Designing a nanobody against an anti-sigma factor antagonist

This site poses a problem of mixed chemistry: acidic side chains lie among hydrophobic ones, with an arginine nearby, on a surface of helices and loops. A binder has to cover the greasy parts without stranding the charges. The target is an anti-sigma factor antagonist from an unclassified member of the Acaryochloridaceae. All structures and binding changes here come from computation, not experiment.

Target sequence: MSSTVIVLQPQNLLDGATSEILRQEINLALSQGADIILIDCQQLSYMDSSGLGSLVLALKSVREASCRLALCSLCPQVAFLFELTNTDQVFDIYVNRQAFDNHLQAT

Starting nanobody, numbered sequentially along the chain: QVQLQESGGGLVQPGGSLRLSCTASESIPNLQRNGWYRQISGKERELVARIYILTGKLDYSDSVKGRFTITRDNTKNTVYLQMNSLKRGDTAVYYCNAQYPEFGEPSDIWGQGTQVTVSS

Here is the predicted structure of the unmutated complex.
């Protein structure tokens, strides 16, 4: 049947403290049997290095559970952080939700 | 099985211009970087120019700055390299490259290459 996609929408900022909340939501999604977790960053206006580090750890956990992690709708500050650190090369990042949906539909 | 097809190479005199095109066989929605590398005979493949998809940042090697211009047409899945003021040292096979992650691993796809020869 089709893949189970669970969408999470972090808001405002992602730093050391708020990333723990997101990590808990990711773990819950994994326990619910998600095949793909999409983090929709449309409401996220800022991320620091602690937030990014937490996402890298989450990526490892998601892969260990045989699940995929994707992001979409990064604001310019967040996109720059990913580029500066070269982590854009290891995360599945889509320009927006529609681009993700289109790719999922084509596969 | 995205495939990259280059075109536009050829023989040109010093000071001349060429425009390279590279078209992907289908859209790459999670594309991160798209650009051009070249291999001068007897040397390793080297970056010429690339576009960072998330920010639109452009990156050029020092040897081509001011002479080459990279652009991308997202609607045609095509990246272009306008090469002006060509020098004999620009003679190489030019390769199109696209970079995107696949299941958390970086993935590169390459075109077959197009020969650019600058000779009088």
């Amino acid at each position: 049947m089709s893949s189970t996609v669970i969408v999470l929408q972090p808001q405002n900022l992602l730093d050391g403290a708020t990333s723990e909340i997101l990590r808990q939501e990711i773990n819950l999604a994994l326990s619910q049997g998600a095949d793909i977790i999409l983090i929709d960053c449309q409401q996220l206006s800022y991320m620091d290095s602690s937030g990014l580090g937490s996402l890298v750890l989450a990526l490892k956990s998601v892969r260990e559970a045989s699940c995929r992690l994707a992001l979409c709708s990064l604001c310019p500050q967040v996109a720059f952080l990913f580029e500066l650190t070269n982590t854009d090369q290891v995360f599945d990042i889509y320009v927006n939700r529609q681009a993700f949906d289109n790719h999922l539909q084509a596969t | 099985q995205v495939q990259l097809q280059e075109s536009g190479g050829g023989l040109v005199q010093p000071g001349g211009s060429l425009r390279l095109s590279c078209t992907a066989s289908e859209s790459i929605p999670n594309l991160q970087r798209n650009g051009w590398y070249r291999q001068i005979s007897g040397k390793e493949r080297e970056l010429v120019a690339r576009i960072y998809i998330l920010t639109g940042k452009l990156d050029y090697s020092d040897s081509v700055k001011g002479r080459f211009t990279i652009t991308r047409d997202n609607t045609k899945n095509t990246v272009y390299l306008q090469m002006n003021s060509l020098k004999r040292g620009d003679t190489a096979v030019y390769y199109c490259n696209a970079q995107y992650p696949e299941f958390g691993e970086p993935s590169d796809i390459w075109g077959q290459g197009t020969q650019v020869t600058v000779s009088s």

The first design makes two CDR3 mutations, F103Y and E105R. The binder's Phe103 rests against target Arg68, and its Glu105 forms a salt bridge with target Arg63. Predicted binding is essentially unchanged, so the starting nanobody remains the running best. Tyr103 only grazes the two arginines, and Arg105 puts like charge beside Arg63, which suggests that neither original contact is critical.

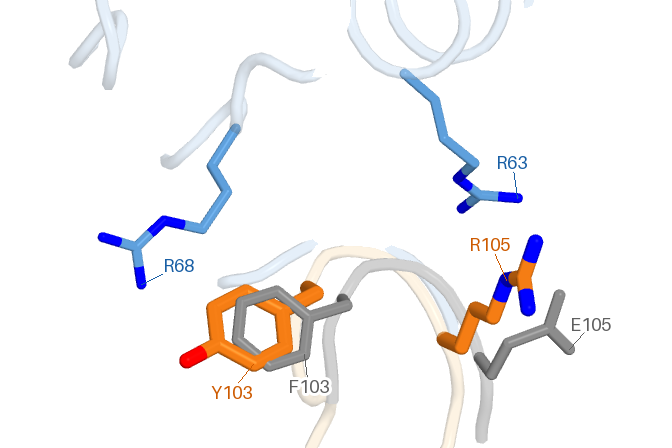
E105R and F103Y beside target Arg63 and Arg68, with old side chains in gray, new ones in orange and target residues in blue. Dashes in these pictures mark polar contacts in a single prediction; the text counts only contacts that most of the models share.

The next design combines Q32R in CDR1, K57G in CDR2 and E105R. Gln32 brushes target Asp88, Phe91 and Ile93, Lys57 brushes Glu83, and Glu105 pairs with Arg63. The mutations are predicted to improve binding greatly, and all three are carried forward. Arg32 hydrogen-bonds to the backbone of target Asp88 and Phe91, while Gly57 and Arg105 touch little or nothing. The binder's Thr55 gains contact with Phe80, and its Pro29 and Asn30 leave Tyr94. A long guanidinium side chain suits backbone carbonyls, so Arg32 is the likeliest contributor, though it is not tested alone.

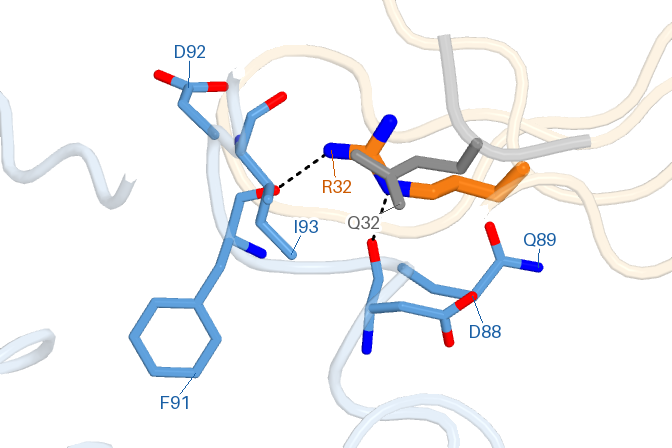
Q32R with target Asp88, Gln89, Phe91, Asp92 and Ile93.

G104I and R105E then alter CDR3, where Gly104 lightly touches target Arg63, Gln89 and Val90, and Arg105 skims Gln89. The predicted effect is strongly negative, and neither is kept. Ile104 makes a backbone hydrogen bond to Arg63, but Glu105 finds no lasting partner and the binder's Pro101 slips from Gln89 to Phe91. A branched residue replacing glycine may distort the loop.

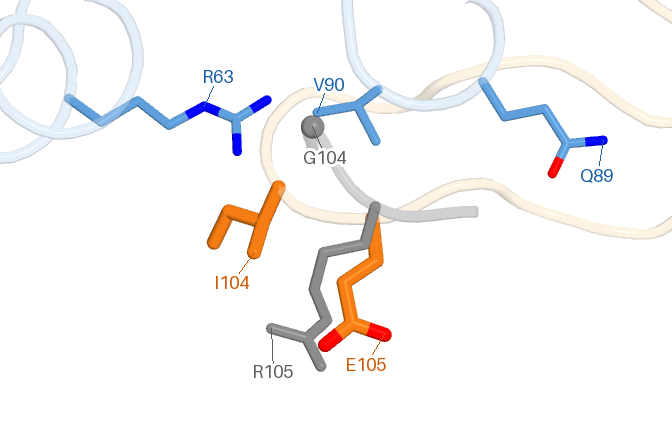
G104I and R105E near target Arg63, Gln89 and Val90.

Y52P and P106L replace a CDR2 tyrosine lying against target Glu83 and a CDR3 proline lying against Gln89. This design is expected to be a much weaker binder and is dropped. It cannot be placed reliably on the target; moving proline into one loop and out of another may disturb both.

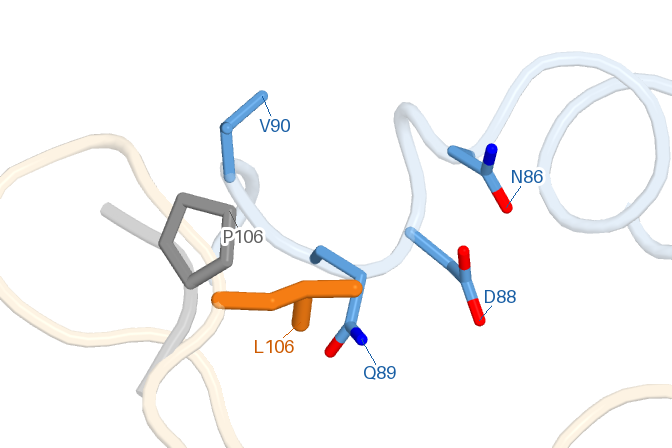
P106L laid onto the earlier design's pose, with target Asn86, Asp88, Gln89 and Val90.

Y100F and F103G change two CDR3 residues that have no persistent contact with the target in the running best. Predicted binding is stronger, and the pair is adopted. Phe100 just reaches target Gln89 and Gly103 touches nothing, so the contacts do not explain the gain.

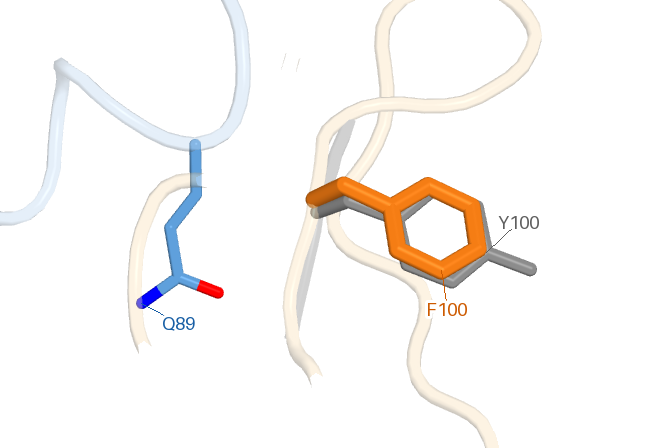
Y100F beside target Gln89.

R33F, I53K and R105H come next. Arg33, in CDR1, forms a salt bridge with target Asp88, hydrogen-bonds to Asn86 and the Glu83 backbone, and leans on Gln89; Ile53 and Arg105 only graze Glu83 and Gln89, respectively. The combination is predicted to impair binding and is set aside. Phe33 and Lys53 hold no contact, His105 touches only lightly, and the nanobody shifts, losing the backbone bonds made by Arg32 and Leu54. A phenyl ring cannot supply arginine's charge or donors, which plausibly loosens the whole arrangement.

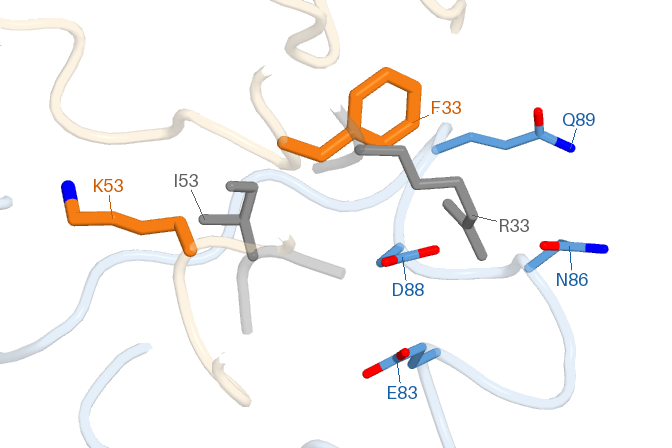
R33F and I53K with target Glu83, Asn86, Asp88 and Gln89.

In CDR2, Y52R and L54F replace the tyrosine against target Glu83 and a leucine that touches Glu83 and Ile93 while bonding to Glu83 through its backbone. The design is predicted to bind far more weakly, so the running best stands. Yet Arg52 bonds to the Glu83 backbone, and Phe54 keeps the leucine's contacts and adds Asp88. The contacts leave the loss unexplained, although poorer shape fit is possible.

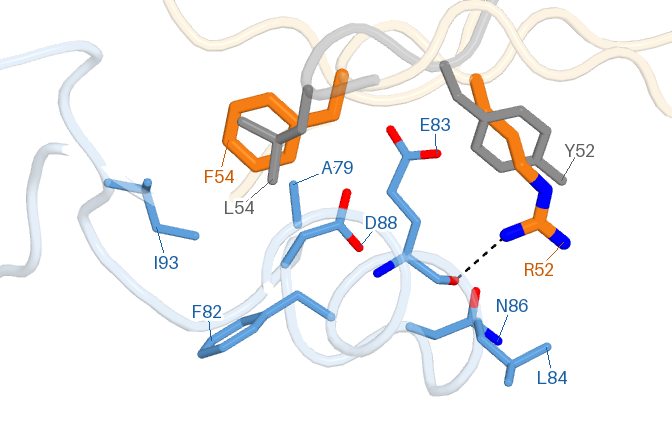
L54F and Y52R among target Ala79, Phe82, Glu83, Asp88 and Ile93.

L54S and P101Y change that same leucine, beside target Glu83 and Ile93, and the CDR3 proline resting on Gln89. Predicted binding is much weaker, and both are discarded. No dependable complex emerges. Serine offers little hydrophobic surface, and tyrosine gives up proline's backbone restraint, so either could be responsible.

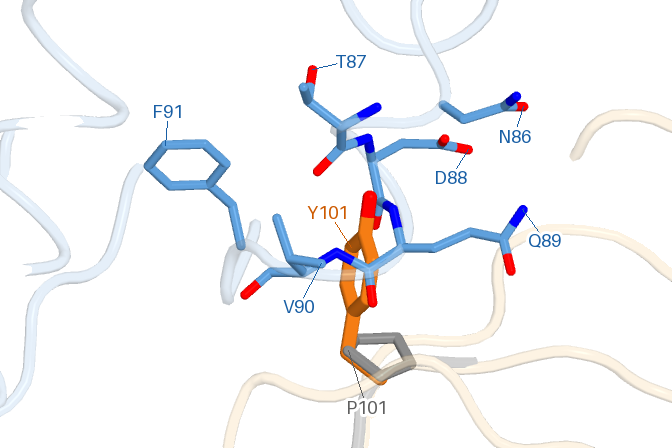
P101Y laid onto the earlier design's pose, with target Asn86, Asp88, Gln89, Val90 and Phe91.

R32K and F100L swap the arginine bonded to the backbone of target Asp88 and Phe91, and the phenylalanine skimming Gln89. Though chemically conservative, they are predicted to impair binding severely and are not retained. The binding geometry becomes uncertain. Lysine may be an imperfect substitute for arginine, or the ring at 100 may support CDR3.

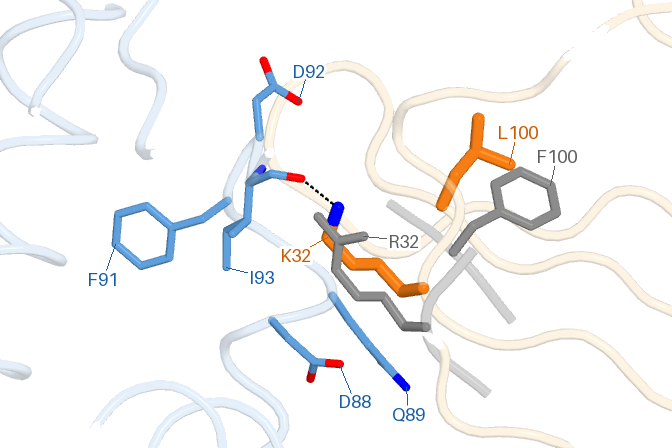
R32K and F100L with target Asp88, Gln89, Phe91, Asp92 and Ile93.

With R33L and P101I, aliphatic side chains replace the arginine paired with target Asp88 and the proline against Gln89. The predicted effect is large and negative, leaving the running best unchanged. The model settles on no trustworthy placement. Like phenylalanine, leucine at 33 would leave Asp88 and Asn86 without their partner.

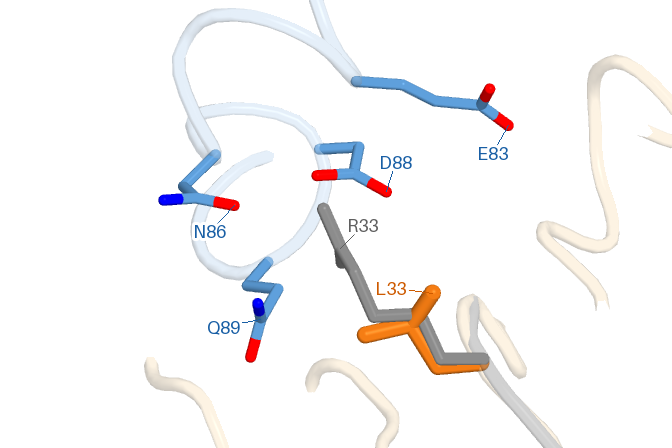
R33L laid onto the earlier design's pose, with target Glu83, Asn86, Asp88 and Gln89.

Another design joins Y52H, L54F and R105E, at residues touching target Glu83, Glu83 with Ile93, and, faintly, Gln89. It is expected to be a far weaker binder and goes no further. Its position on the target is unresolved, but the result fits the idea that this surface prefers the original shapes at 52 and 54.

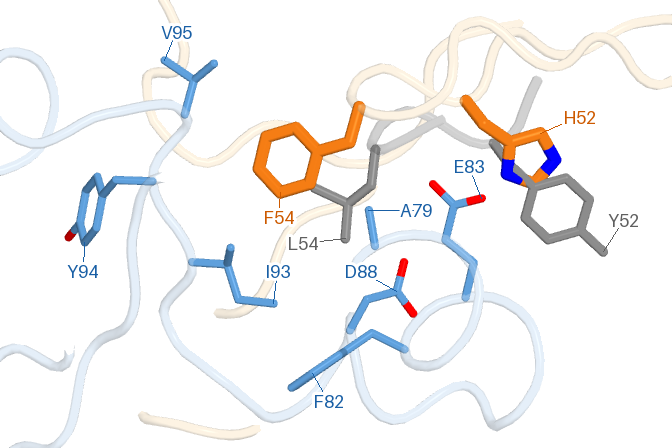
L54F and Y52H near target Ala79, Phe82, Glu83, Asp88 and Ile93.

N30S, T55Y and P101R span all three CDRs. Asn30 has no stable contact, Pro101 meets target Gln89, and Thr55 nestles against Ala79, Phe80 and Glu83, hydrogen-bonding to the last. Predicted binding is far weaker, and the set is rejected. There is no credible complex to inspect, though tyrosine may be too large for the threonine's niche.

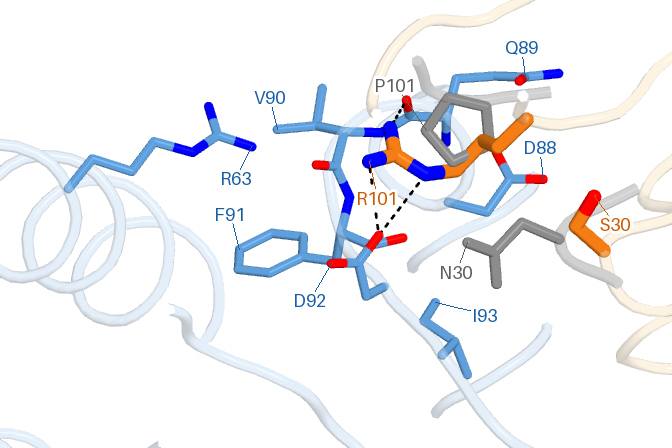
P101R and N30S with target Arg63, Asp88, Gln89, Phe91 and Asp92.

Q99A and R105E change two CDR3 residues that each brush target Gln89. The design is predicted to bind more tightly and becomes the running best. Both new residues still only brush Gln89, while the binder's Leu54 gains contact with Asp88, so any benefit is probably indirect. Since Glu105 is tolerated here, G104I looks the likelier cause of the earlier loss with that pair, although the backgrounds differ.

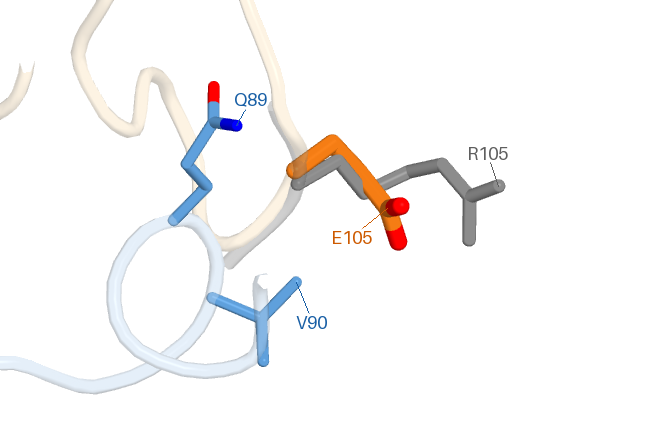
R105E beside target Gln89 and Val90.

R33V, P101L and P106E replace the arginine engaging target Asn86 and Asp88, the proline on Gln89, and the proline on Gln89 and Val90. They are predicted to impair binding heavily, and none is kept. No reliable arrangement is found, plausibly because a salt bridge and two loop restraints disappear together.

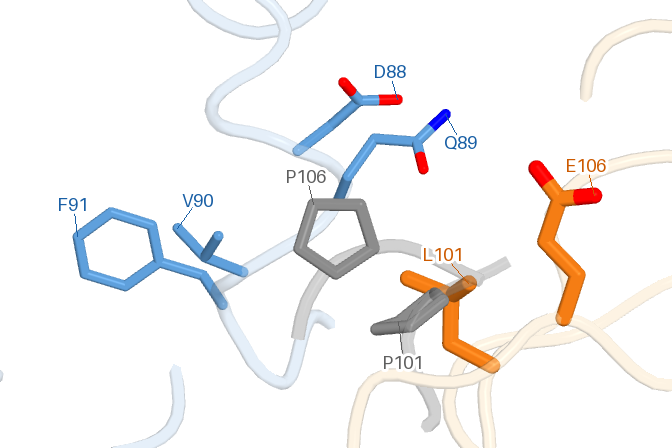
P101L and P106E with target Asp88, Gln89, Val90 and Phe91.

R32K is then paired with P101A, altering the arginine that grips the backbone of target Asp88 and Phe91 and the proline against Gln89. This design is predicted to bind much more weakly and is not adopted. Lys32 keeps the backbone bonds, but Ala101 makes only glancing contacts, and the binder's Leu54, Thr55 and Pro106 lose Asp88, Phe80 and Gln89, respectively. Looser packing may explain the loss, though it cannot be assigned to either mutation.

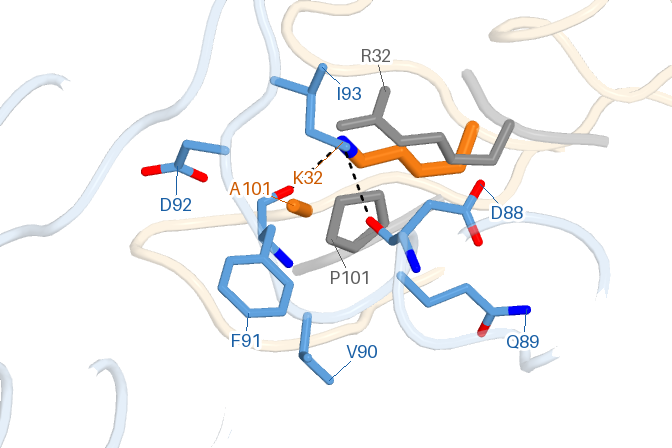
R32K and P101A with target Asp88, Gln89, Val90, Phe91, Asp92 and Ile93.

L54R and S107N change the leucine lodged against target Glu83, Asp88 and Ile93 and a CDR3 serine with no regular contact. The predicted effect is sharply negative, so the running best holds. The complex is too uncertain to read. Despite the neighboring acids, position 54 seems to need a compact hydrophobe more than a positive charge.

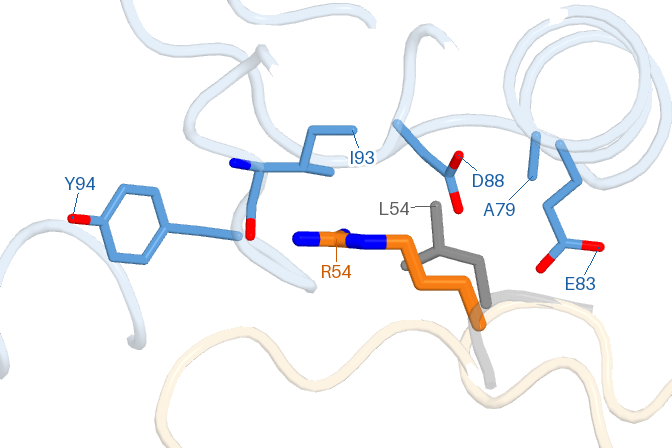
L54R laid onto the earlier design's pose, with target Ala79, Glu83, Asp88, Ile93 and Tyr94.

The best design overall carries Q32R, K57G, Q99A, Y100F and F103G, with position 105 back at glutamate. It has a confidently modelled interface and is predicted to bind far more tightly than the starting nanobody.

Final sequence: QVQLQESGGGLVQPGGSLRLSCTASESIPNLRRNGWYRQISGKERELVARIYILTGGLDYSDSVKGRFTITRDNTKNTVYLQMNSLKRGDTAVYYCNAAFPEGGEPSDIWGQGTQVTVSS

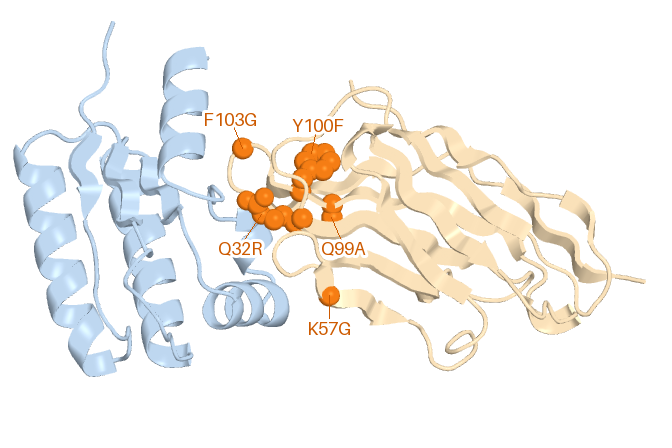
The final complex, with the target in pale blue, the binder in pale orange and side chains that differ from the start as orange spheres.

The predictions favor two CDR1 arginines: Arg32 bonding to the backbone of target Asp88 and Phe91, and Arg33 engaging Asp88 and Asn86. In CDR2 they favor aromatic Tyr52 against target Glu83, aliphatic Leu54 reaching Ile93, and small, polar Thr55 bonding to Glu83 beside Ala79 and Phe80. In CDR3 they favor Pro101 and Pro106 over target Gln89, and Gly104 with its backbone bonded to Arg63; the charge at 105 appears secondary. They argue against hydrophobes at 33, lysine at 32, bulk at 55 or 104, and replacing Tyr52, Leu54 or either proline. Because mutations always came in groups, each of these preferences is an inference from combinations.